Antibody Fv substitutions against a winged helix-turn-helix protein

The starting design is an antibody Fv facing a winged helix-turn-helix domain-containing protein from Pseudomonadota. All structures and binding effects here are computed, not measured.

Target sequence: MHHPKSTHSEAQRQRILEALRHRPQTSYDLRRLGCYQAPARVKELRDRLGYVITTDRITLVDRDGYTHPRAALYTLVSEPDGQRPQ

Starting design: VH: QVQLQQSGPGLVKPSQTLSLTCGISGDSVSSSFFFWNWLRQSPSRGLEWLGRTLNYEGGSNDYAVSMKSRITINPDTSRNQFSLQLNSVTPEDTAVYYCARRGLWLLKKPGDPGLVWGRGTLVTVSS VL: QSVLTQPPSASGTPGQRVTISCSGSSSNIEDGYLNWYQQVPGKPPKLLIYYNNLRPSGVSDRFSGSKSGTSASLAISGLQSEDEADYYCEAEDTSTSVTVFGGGTKLTVL

This is the structural model for those sequences.
């Protein structure tokens, strides 16, 4: 039995969670980890799965010197009961 | 424990630059885990957020839209402080000015939002 | 000029439950985070509630926060005389990265 689209999204959510457990992450940081639809995955974690994740909008200057106003910075504040992250 | 200590003149003449400094003890202004903010409070305008600095991927400042043309916030790692400069002040800039730290590293300190306020500095803009 | 709307005053008697409202828009209260502060004269604001409904350590569970749509509420149960203070809501506007505040509510304990 395989889970095409839901399995892909679940893998990205876990990757995002692992990253956020270590430090705050910009959407740029998450794209470098292969999470190209981070806003959608964070919304799922927040709305469906009970994670408390704050989003701050920051001005981010990338390595090429381009300015990205209102870039998302995600911070994991709390996890739902029964979750044991590694 | 983290403490914020504000300093600067309490009286500024119109058209001059208001300059305040917020010293930090128990933490570092260069940490990637905090926003370093300036705010103010007056009877006529209430609480207003002025702007912030963040040492994340090279440090980026964000300012309130109404303040962008007049405001500068600068971290100073050698003195472990951050400053506010507000140019071309008028009497409507009279307020109690606060610096504040807001935490981004919340998971490892449950129940601690990482928020610390300075004690406030009354600045009067008057001839 | 406050962006978030709060009633200018509220009152209650000891032991009562009091709520203080905060009205905003889709880009701040609905989409962003919401904090509540208590302020006594001469002191900086003290955080009571962060991220809508979380309490910092040391804040009594008599204080609770909630939001629905573009409105939020701070509830204070078991009202005590030391709850007499000004209360402010704060939200980040997710479209501009600007932090906005309510005008404040003066709570009187009768």
């Amino acid at each position: 039995m395989h889970h095409p689209k839901s399995t892909h999204s679940e893998a990205q959510r876990q990757r995002i969670l692992e990253a956020l457990r270590h430090r705050p992450q910009t959407s740029y940081d998450l794209r470098r980890l292969g999470c190209y639809q981070a806003p959608a995955r964070v919304k799922e974690l927040r709305d469906r799965l009970g994670y408390v994740i704050t989003t701050d909008r920051i001005t981010l200057v990338d390595r090429d010197g381009y300015t990205h106003p209102r870039a998302a910075l995600y911070t994991l504040v709390s996890e739902p009961d029964g979750q044991r992250p590694q | 424990q983290v403490q914020l200590q504000q300093s600067g003149p309490g009286l500024v003449k119109p058209s001059q630059t208001l300059s305040l400094t917020c010293g930090i003890s128990g933490d570092s202004v260069s940490s990637s885990f905090f926003f370093w903010n300036w705010l103010r409070q007056s009877p006529s305008r209430g609480l207003e957020w002025l702007g912030r600095t963040l040492n994340y991927e090279g440090g980026s400042n964000d300012y309130a839209v109404s303040m962008k043309s007049r405001i500068t916030i600068n971290p100073d790692t050698s003195r472990n402080q951050f400053s506010l400069q507000l140019n071309s002040v008028t009497p409507e800039d009279t307020a109690v000015y606060y610096c504040a730290r807001r935490g981004l590293w919340l998971l490892k300190k449950p129940g601690d939002p990482g928020l610390v306020w300075g004690r406030g500095t009354l600045v009067t803009v008057s001839s | 000029q406050s962006v978030l709307t709060q009633p200018p005053s509220a009152s209650g008697t000891p032991g009562q439950r009091v709520t203080i409202s905060c009205s905003g828009s889709s880009s701040n209260i609905e989409d962003g985070y919401l904090n509540w502060y208590q302020q006594v004269p001469g002191k900086p604001p003290k955080l009571l509630i962060y991220y809508n409904n979380l309490r910092p350590s040391g804040v009594s569970d008599r204080f609770s926060g909630s939001k629905s749509g573009t409105s939020a509420s701070l509830a204070i149960s078991g009202l005590q005389s030391e709850d007499e203070a000004d209360y402010y809501c704060e939200a980040e506007d997710t479209s501009t990265s600007v932090t906005v505040f309510g005008g404040g509510t003066k709570l009187t304990v009768l």

Numbering runs sequentially along each chain. H: and L: mark heavy- and light-chain residues, and unprefixed residues are the target's. The Fv lies across the strand spanning V52 to V61, with H:F35 against D56 and I58, H:R102 salt-bridged to D56, and L:Y51 against V52 and T54. H:Y56 reaches R23, P24 and D29. Each trial is compared with the parent sequence, the best design so far.

Trial 1. H:E57 in CDR-H2 sits near the like-charged D29. Is H:E57Y predicted to bind more tightly than the parent sequence?

Result: No; predicted binding is weaker, and no reliable pose emerges. Any relief of repulsion may be outweighed by the ring's bulk.

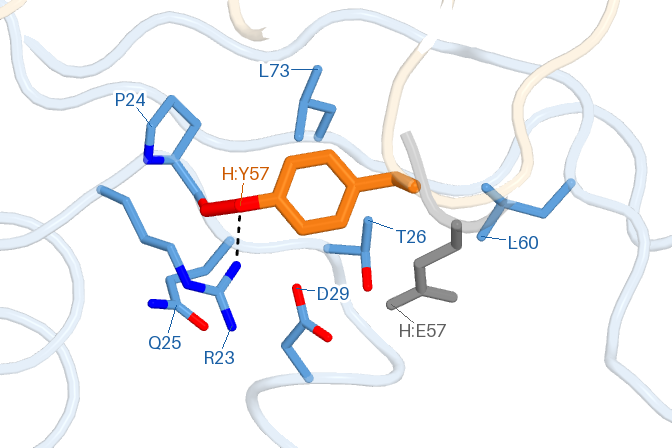
H:E57Y near R23, D29 and L60, with the old side chain gray, the new one orange and target residues blue. Throughout, dashed lines are the polar contacts of just the one model drawn; only those that persist from model to model count as bonds in the text.

Trial 2. In CDR-H3, H:L106 rests on V77 and H:L107 on R21, L76 and S78. L:Y33 grazes D56, while L:E92 lies near that acid and hydrogen-bonds to the R57 backbone. Do H:L106Y, H:L107G, L:Y33E and L:E92Q together disrupt modelled association?

Result: No, they promote it, and this variant becomes the parent sequence. H:Y106 only brushes R21 and H:G107 has no lasting contact, but L:E33 meets T54 and hydrogen-bonds to the T55 backbone. L:Q92 keeps the R57 bond and packs against D56 and R57. Removing a negative charge beside D56 plausibly helps, though no substitution is isolated.

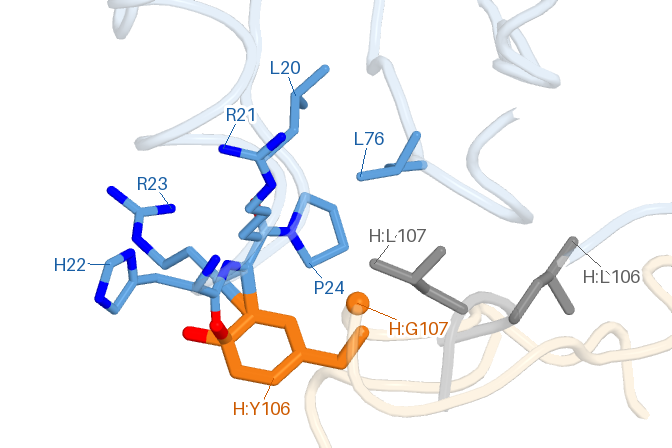
H:L106Y and H:L107G near R21 and L76, with the old binder overlaid on the new pose.

Trial 3. H:F35 in CDR-H1 now touches D56, I58 and L73. Would H:F35R be expected to bind more weakly or more strongly?

Result: Probably neither. The arginine salt-bridges to D56 and hydrogen-bonds to T75, but the ring's packing disappears, as does H:R102's bridge to D56. Gains and losses seem to cancel.

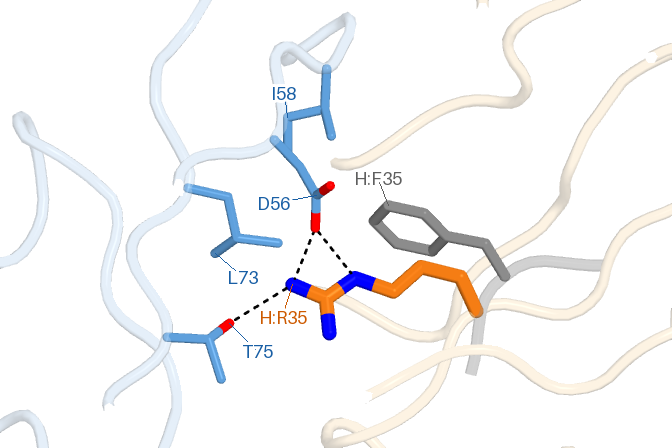
H:F35R among D56, I58, L73 and T75.

Trial 4. H:E57 now grazes L60 and R63. L:Y51 in CDR-L2 covers V52, I53 and T54 and hydrogen-bonds to the I53 backbone. Classify H:E57V with L:Y51F as enhancing, reducing or neutral for predicted affinity.

Result: Neutral. The valine brushes L60, while the phenylalanine loses the hydrogen bond but keeps the packing and adds R46. The ring may matter more than its hydroxyl.

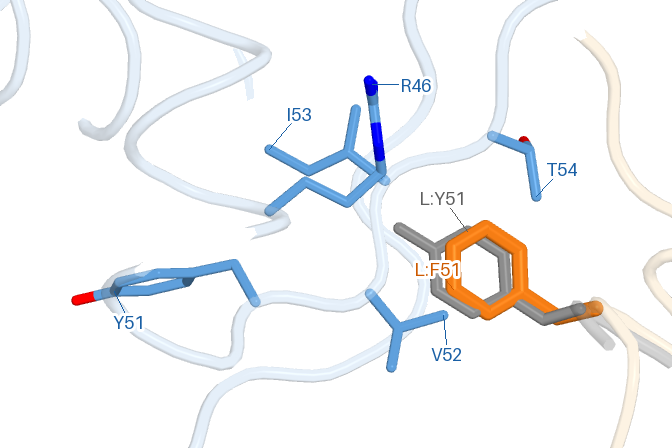
L:Y51F beside R46, V52, I53 and T54.

Trial 5. H:F35K replaces the ring that touches D56, I58 and L73. Is binding predicted to tighten?

Result: No; it weakens. Like arginine, lysine takes over the D56 salt bridge from H:R102, but it makes no bond to T75, and H:L54 loses I58. Swapping one bridge for another apparently cannot repay the lost packing.

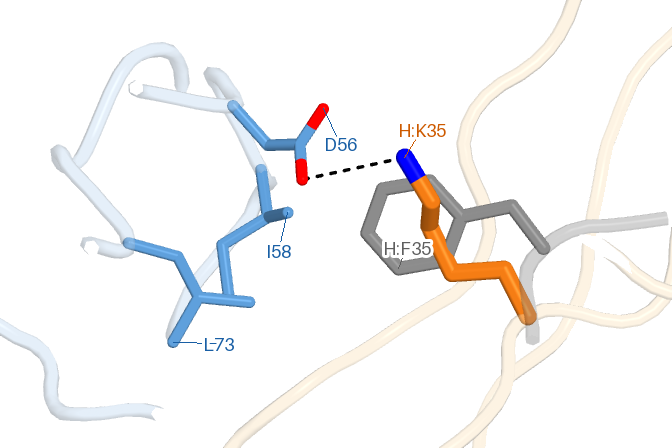
H:F35K with D56, I58 and L73.

Trial 6. L:S57 in CDR-L2 has no persistent target contact. Does L:S57H disrupt predicted association?

Result: No, association is essentially unaffected. Histidine also stays clear of the target, which probably explains the tolerance.

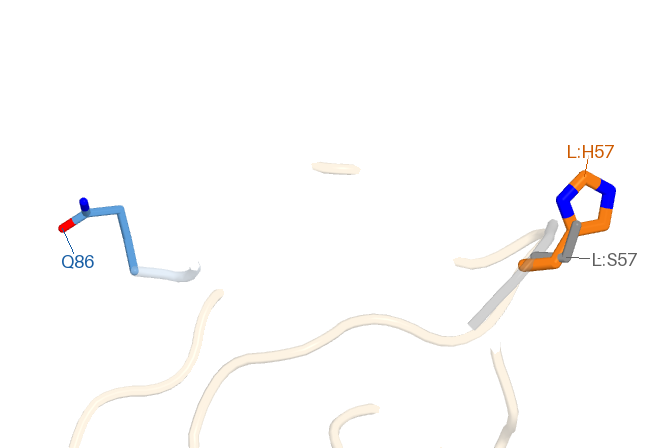
L:S57H shown with Q86.

Trial 7. H:F35 contacts D56, I58 and L73, and H:W105 skims P24, T75 and L76. Framework residue L:Y50 grazes V77, while L:S97 touches R57 and bonds to the P69 backbone. Would H:F35Y, H:W105F, L:Y50N and L:S97D give weaker or stronger computed binding?

Result: Much weaker, most likely, with no dependable pose. A hydroxyl might crowd the patch around I58, or the smaller replacements might undermine loop support, but the cause cannot be singled out.

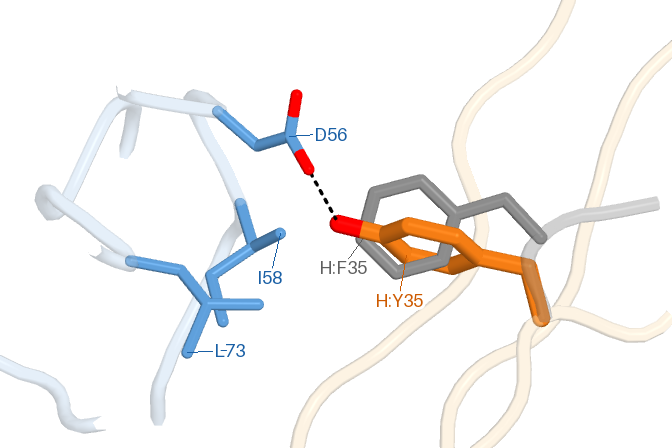
H:F35Y with D56, I58 and L73.

Trial 8. H:G58 makes a backbone-to-backbone hydrogen bond with V61, and L:Q92 contacts D56 and R57. Is H:G58M with L:Q92Y predicted to enhance affinity, reduce it or leave it alone?

Result: It reduces predicted affinity sharply, and the pose is uncertain. Both substitutions add bulk against the target strand, where there may be little room.

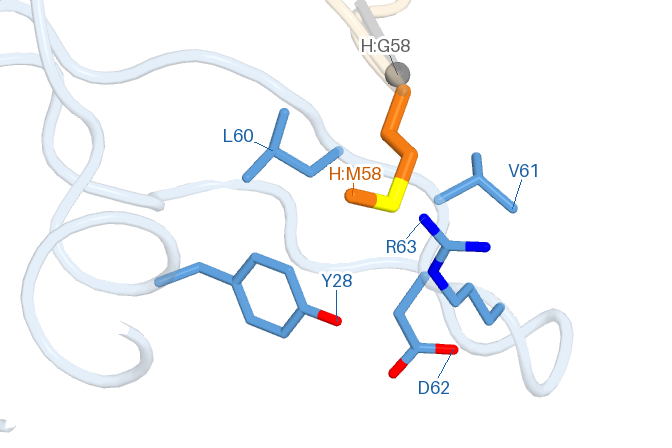
H:G58M near L60, V61 and R63.

Trial 9. H:R102 salt-bridges to D56, whereas L:S57 is away from the target. Does H:R102A with L:S57T bind more tightly in the model?

Result: No, binding is essentially unchanged. Neither new residue makes steady contact, but H:R52 now pairs with D56, perhaps covering the loss.

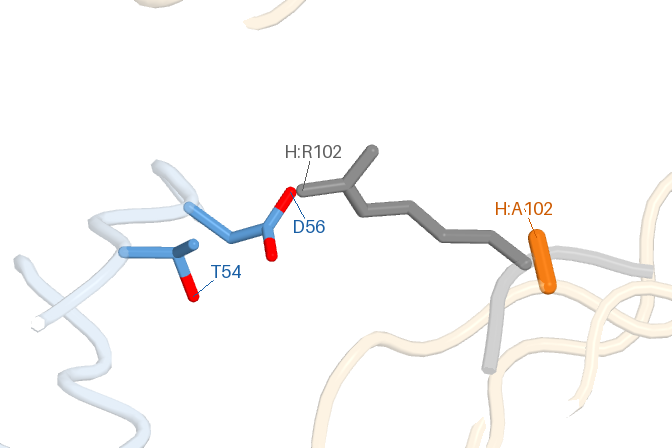
H:R102A beside T54 and D56.

Trial 10. H:L104 lightly touches P24, D56, L73 and T75, H:Y106 brushes R21, and H:P113 brushes V77. L:Y51 covers V52 to T54. Do H:L104V, H:Y106F, H:P113K and L:Y51W disrupt predicted association?

Result: Yes, severely, leaving no trustworthy pose. Tryptophan may be too large where tyrosine and phenylalanine fit, or losing proline may reshape CDR-H3.

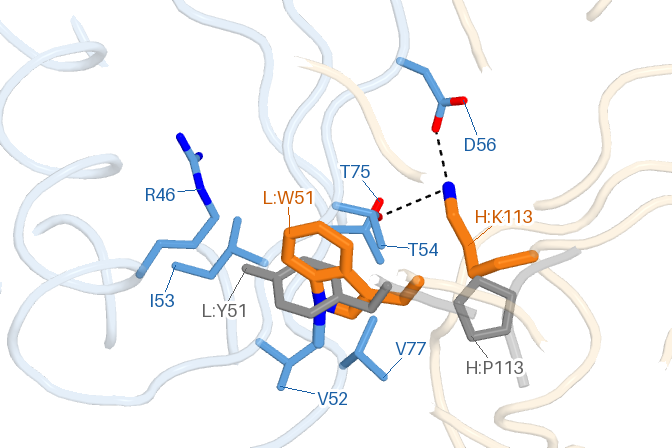
L:Y51W and H:P113K near V52, T54 and V77.

Trial 11. H:Y56 hydrogen-bonds to R23, D29 and the P24 backbone and packs against T26 and L73. H:Y106 grazes R21, L:Y50 grazes V77, and L:Y51 lies along V52 to T54. Would H:Y56F, H:Y106S, L:Y50R and L:Y51K be expected to weaken or strengthen binding?

Result: Weaken it, most likely. H:F56 retains only L73, and L:K51 merely skims T54 and V77. H:S106 meets R23, while L:R50 has no steady partner. Losing one tyrosine's hydroxyl and another's ring probably contributes.

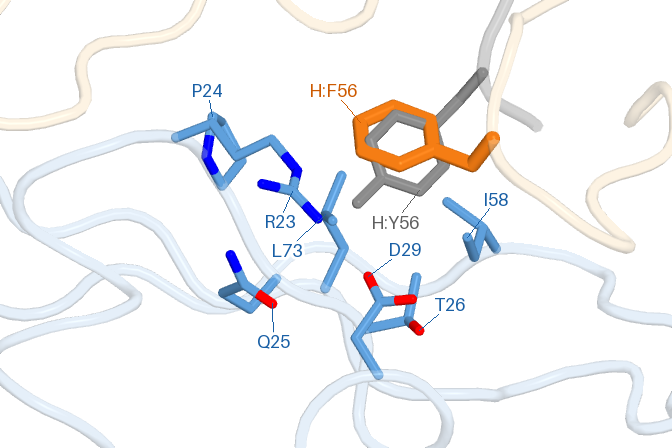
H:Y56F among R23, P24, D29 and L73.

Trial 12. H:P110 brushes V77, L:L54 rests on V52, and L:S95 and L:T96 graze R70. Classify H:P110I, L:L54N, L:S95Y and L:T96S together by their predicted effect on affinity.

Result: Affinity-reducing. L:Y95 gains a backbone hydrogen bond to R70, which L:S96 still grazes. However, H:I110 loses touch, L:N54 scarcely reaches V52, and L:Y51 stops packing on I53. Poorer nonpolar cover of this strand is one plausible cause.

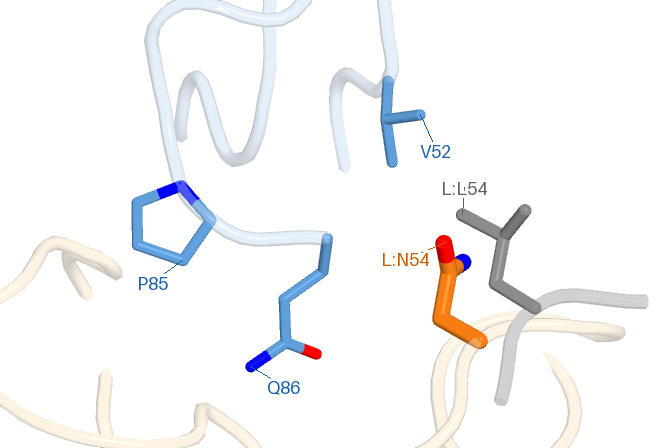
L:L54N with V52, P85 and Q86.

Trial 13. H:F33 in CDR-H1 has no steady contact in the current parent sequence, and H:G59 skims T59 and L60. Is H:F33I with H:G59A predicted to bind more tightly?

Result: Yes, and the pair joins the parent sequence. Isoleucine packs against P24, while alanine lightly touches I58, T59 and L60. A better nonpolar fit at P24 or a stiffer CDR-H2 could be responsible.

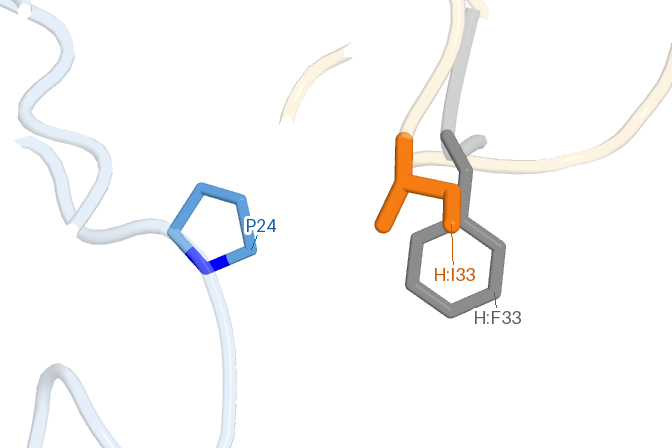
H:F33I beside P24.

Trial 14. In CDR-H3, H:K108 makes no lasting contact and H:G111 grazes V77. Do H:K108N and H:G111V disrupt computed association?

Result: No, it is about the same. Asparagine touches Q86 and bonds to its backbone, while valine has no steady partner. A bond to the target's probably flexible end may be worth little.

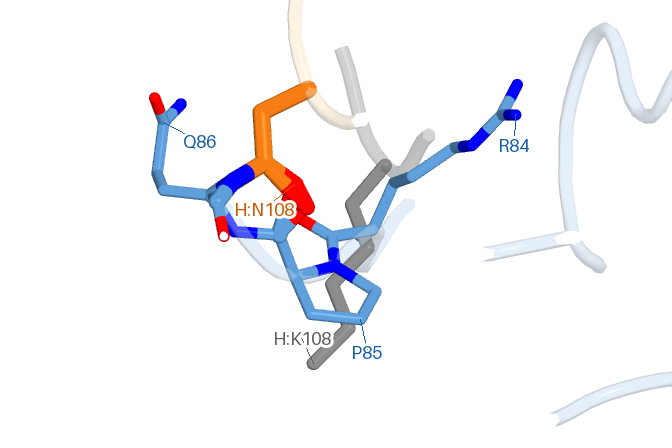
H:K108N near R84, P85 and Q86, with the old binder overlaid on the new pose.

Trial 15. H:K108R changes that same uncommitted lysine, and H:P110S replaces a proline that brushes V77. Would the modelled binding be weaker or stronger?

Result: Roughly equal. Arginine bonds to the L76 backbone and packs against V77, while serine loses contact. This edge of the interface seems tolerant but unrewarding.

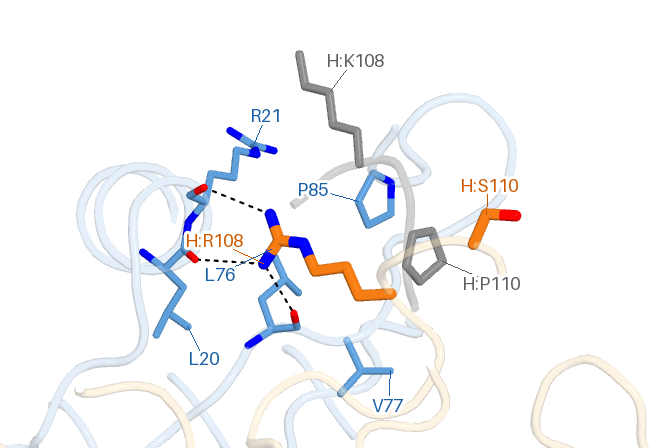
H:K108R and H:P110S near L76 and V77, with the old binder overlaid on the new pose.

Trial 16. H:S60 pairs backbones with T59, and H:Y106 now contacts R21, H22 and L76. L:E33 salt-bridges to R46 and engages T54 and T55, while L:S97 touches R57. Are H:S60I, H:Y106S, L:E33L and L:S97W together enhancing, reducing or neutral for predicted affinity?

Result: Strongly reducing, with no credible pose. Leucine cannot form the R46 salt bridge, and isoleucine and tryptophan may crowd the strand, but blame cannot be divided.

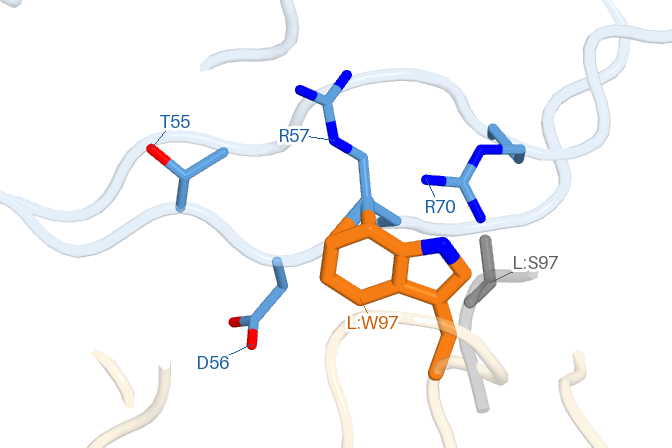
L:S97W near D56, R57 and R70.

Trial 17. L:T94 in CDR-L3 packs against R57. Is L:T94S predicted to bind more tightly than the parent sequence?

Result: Yes, and it is carried forward. Serine only grazes R57 and R70, and H:L104 loses its packing on P24 and T75. The contacts do not explain the gain, though removing a methyl group might ease crowding.

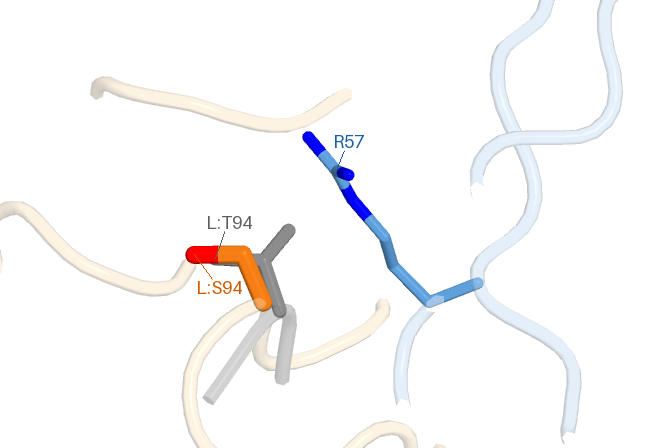
L:T94S beside R57.

Trial 18. H:Y56 packs against R23, P24, T26 and L73 and bonds to D29 and the P24 backbone. L:E33 engages R46, T54 and T55. Do H:Y56R and L:E33D disrupt predicted association?

Result: Yes. Aspartate preserves the glutamate's contacts. Arginine salt-bridges to D29 and keeps L73 and the P24 bond, but gives up other packing and sits near the like-charged R23. That makes it the likelier culprit, although it is not tested alone.

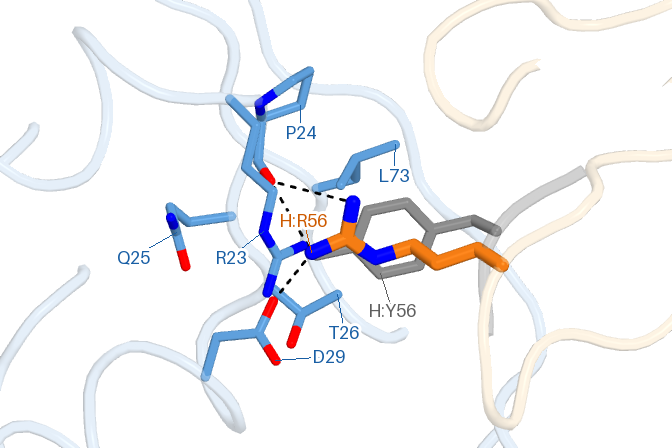
H:Y56R among R23, P24, D29 and L73.

The best design comes from trial 17 and carries H:F33I, H:G59A, H:L106Y, H:L107G, L:Y33E, L:E92Q and L:T94S. Its predicted binding is far better than the starting design's, with moderate confidence in the modelled interface.

Final design: VH: QVQLQQSGPGLVKPSQTLSLTCGISGDSVSSSIFFWNWLRQSPSRGLEWLGRTLNYEGASNDYAVSMKSRITINPDTSRNQFSLQLNSVTPEDTAVYYCARRGLWYGKKPGDPGLVWGRGTLVTVSS VL: QSVLTQPPSASGTPGQRVTISCSGSSSNIEDGELNWYQQVPGKPPKLLIYYNNLRPSGVSDRFSGSKSGTSASLAISGLQSEDEADYYCEAQDSSTSVTVFGGGTKLTVL

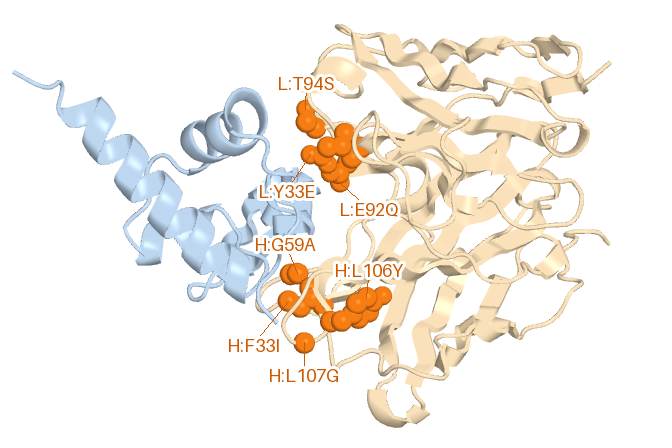
The final complex, with the target pale blue, the binder pale orange and side chains that differ from the start as orange spheres.

The predictions favor a binder that follows the V52 to V61 strand closely. That means an aromatic ring no larger than tyrosine at L:51, leucine at L:54 over V52, phenylalanine at H:35 over I58, and small residues at H:58 and H:60 for backbone pairing. Around D56 they favor a nearby arginine and neutral glutamine at L:92, with an acid at L:33 facing R46 and serine at L:94 near R57. The patch around P24 suits isoleucine at H:33, tryptophan at H:105 and tyrosine at H:56, whose hydroxyl can reach D29.

They discourage added bulk along the strand, lysine at H:35, tyrosine at H:57 and positive charge beside R23. Many of these preferences rest on combined substitutions, so they are tentative for any one position.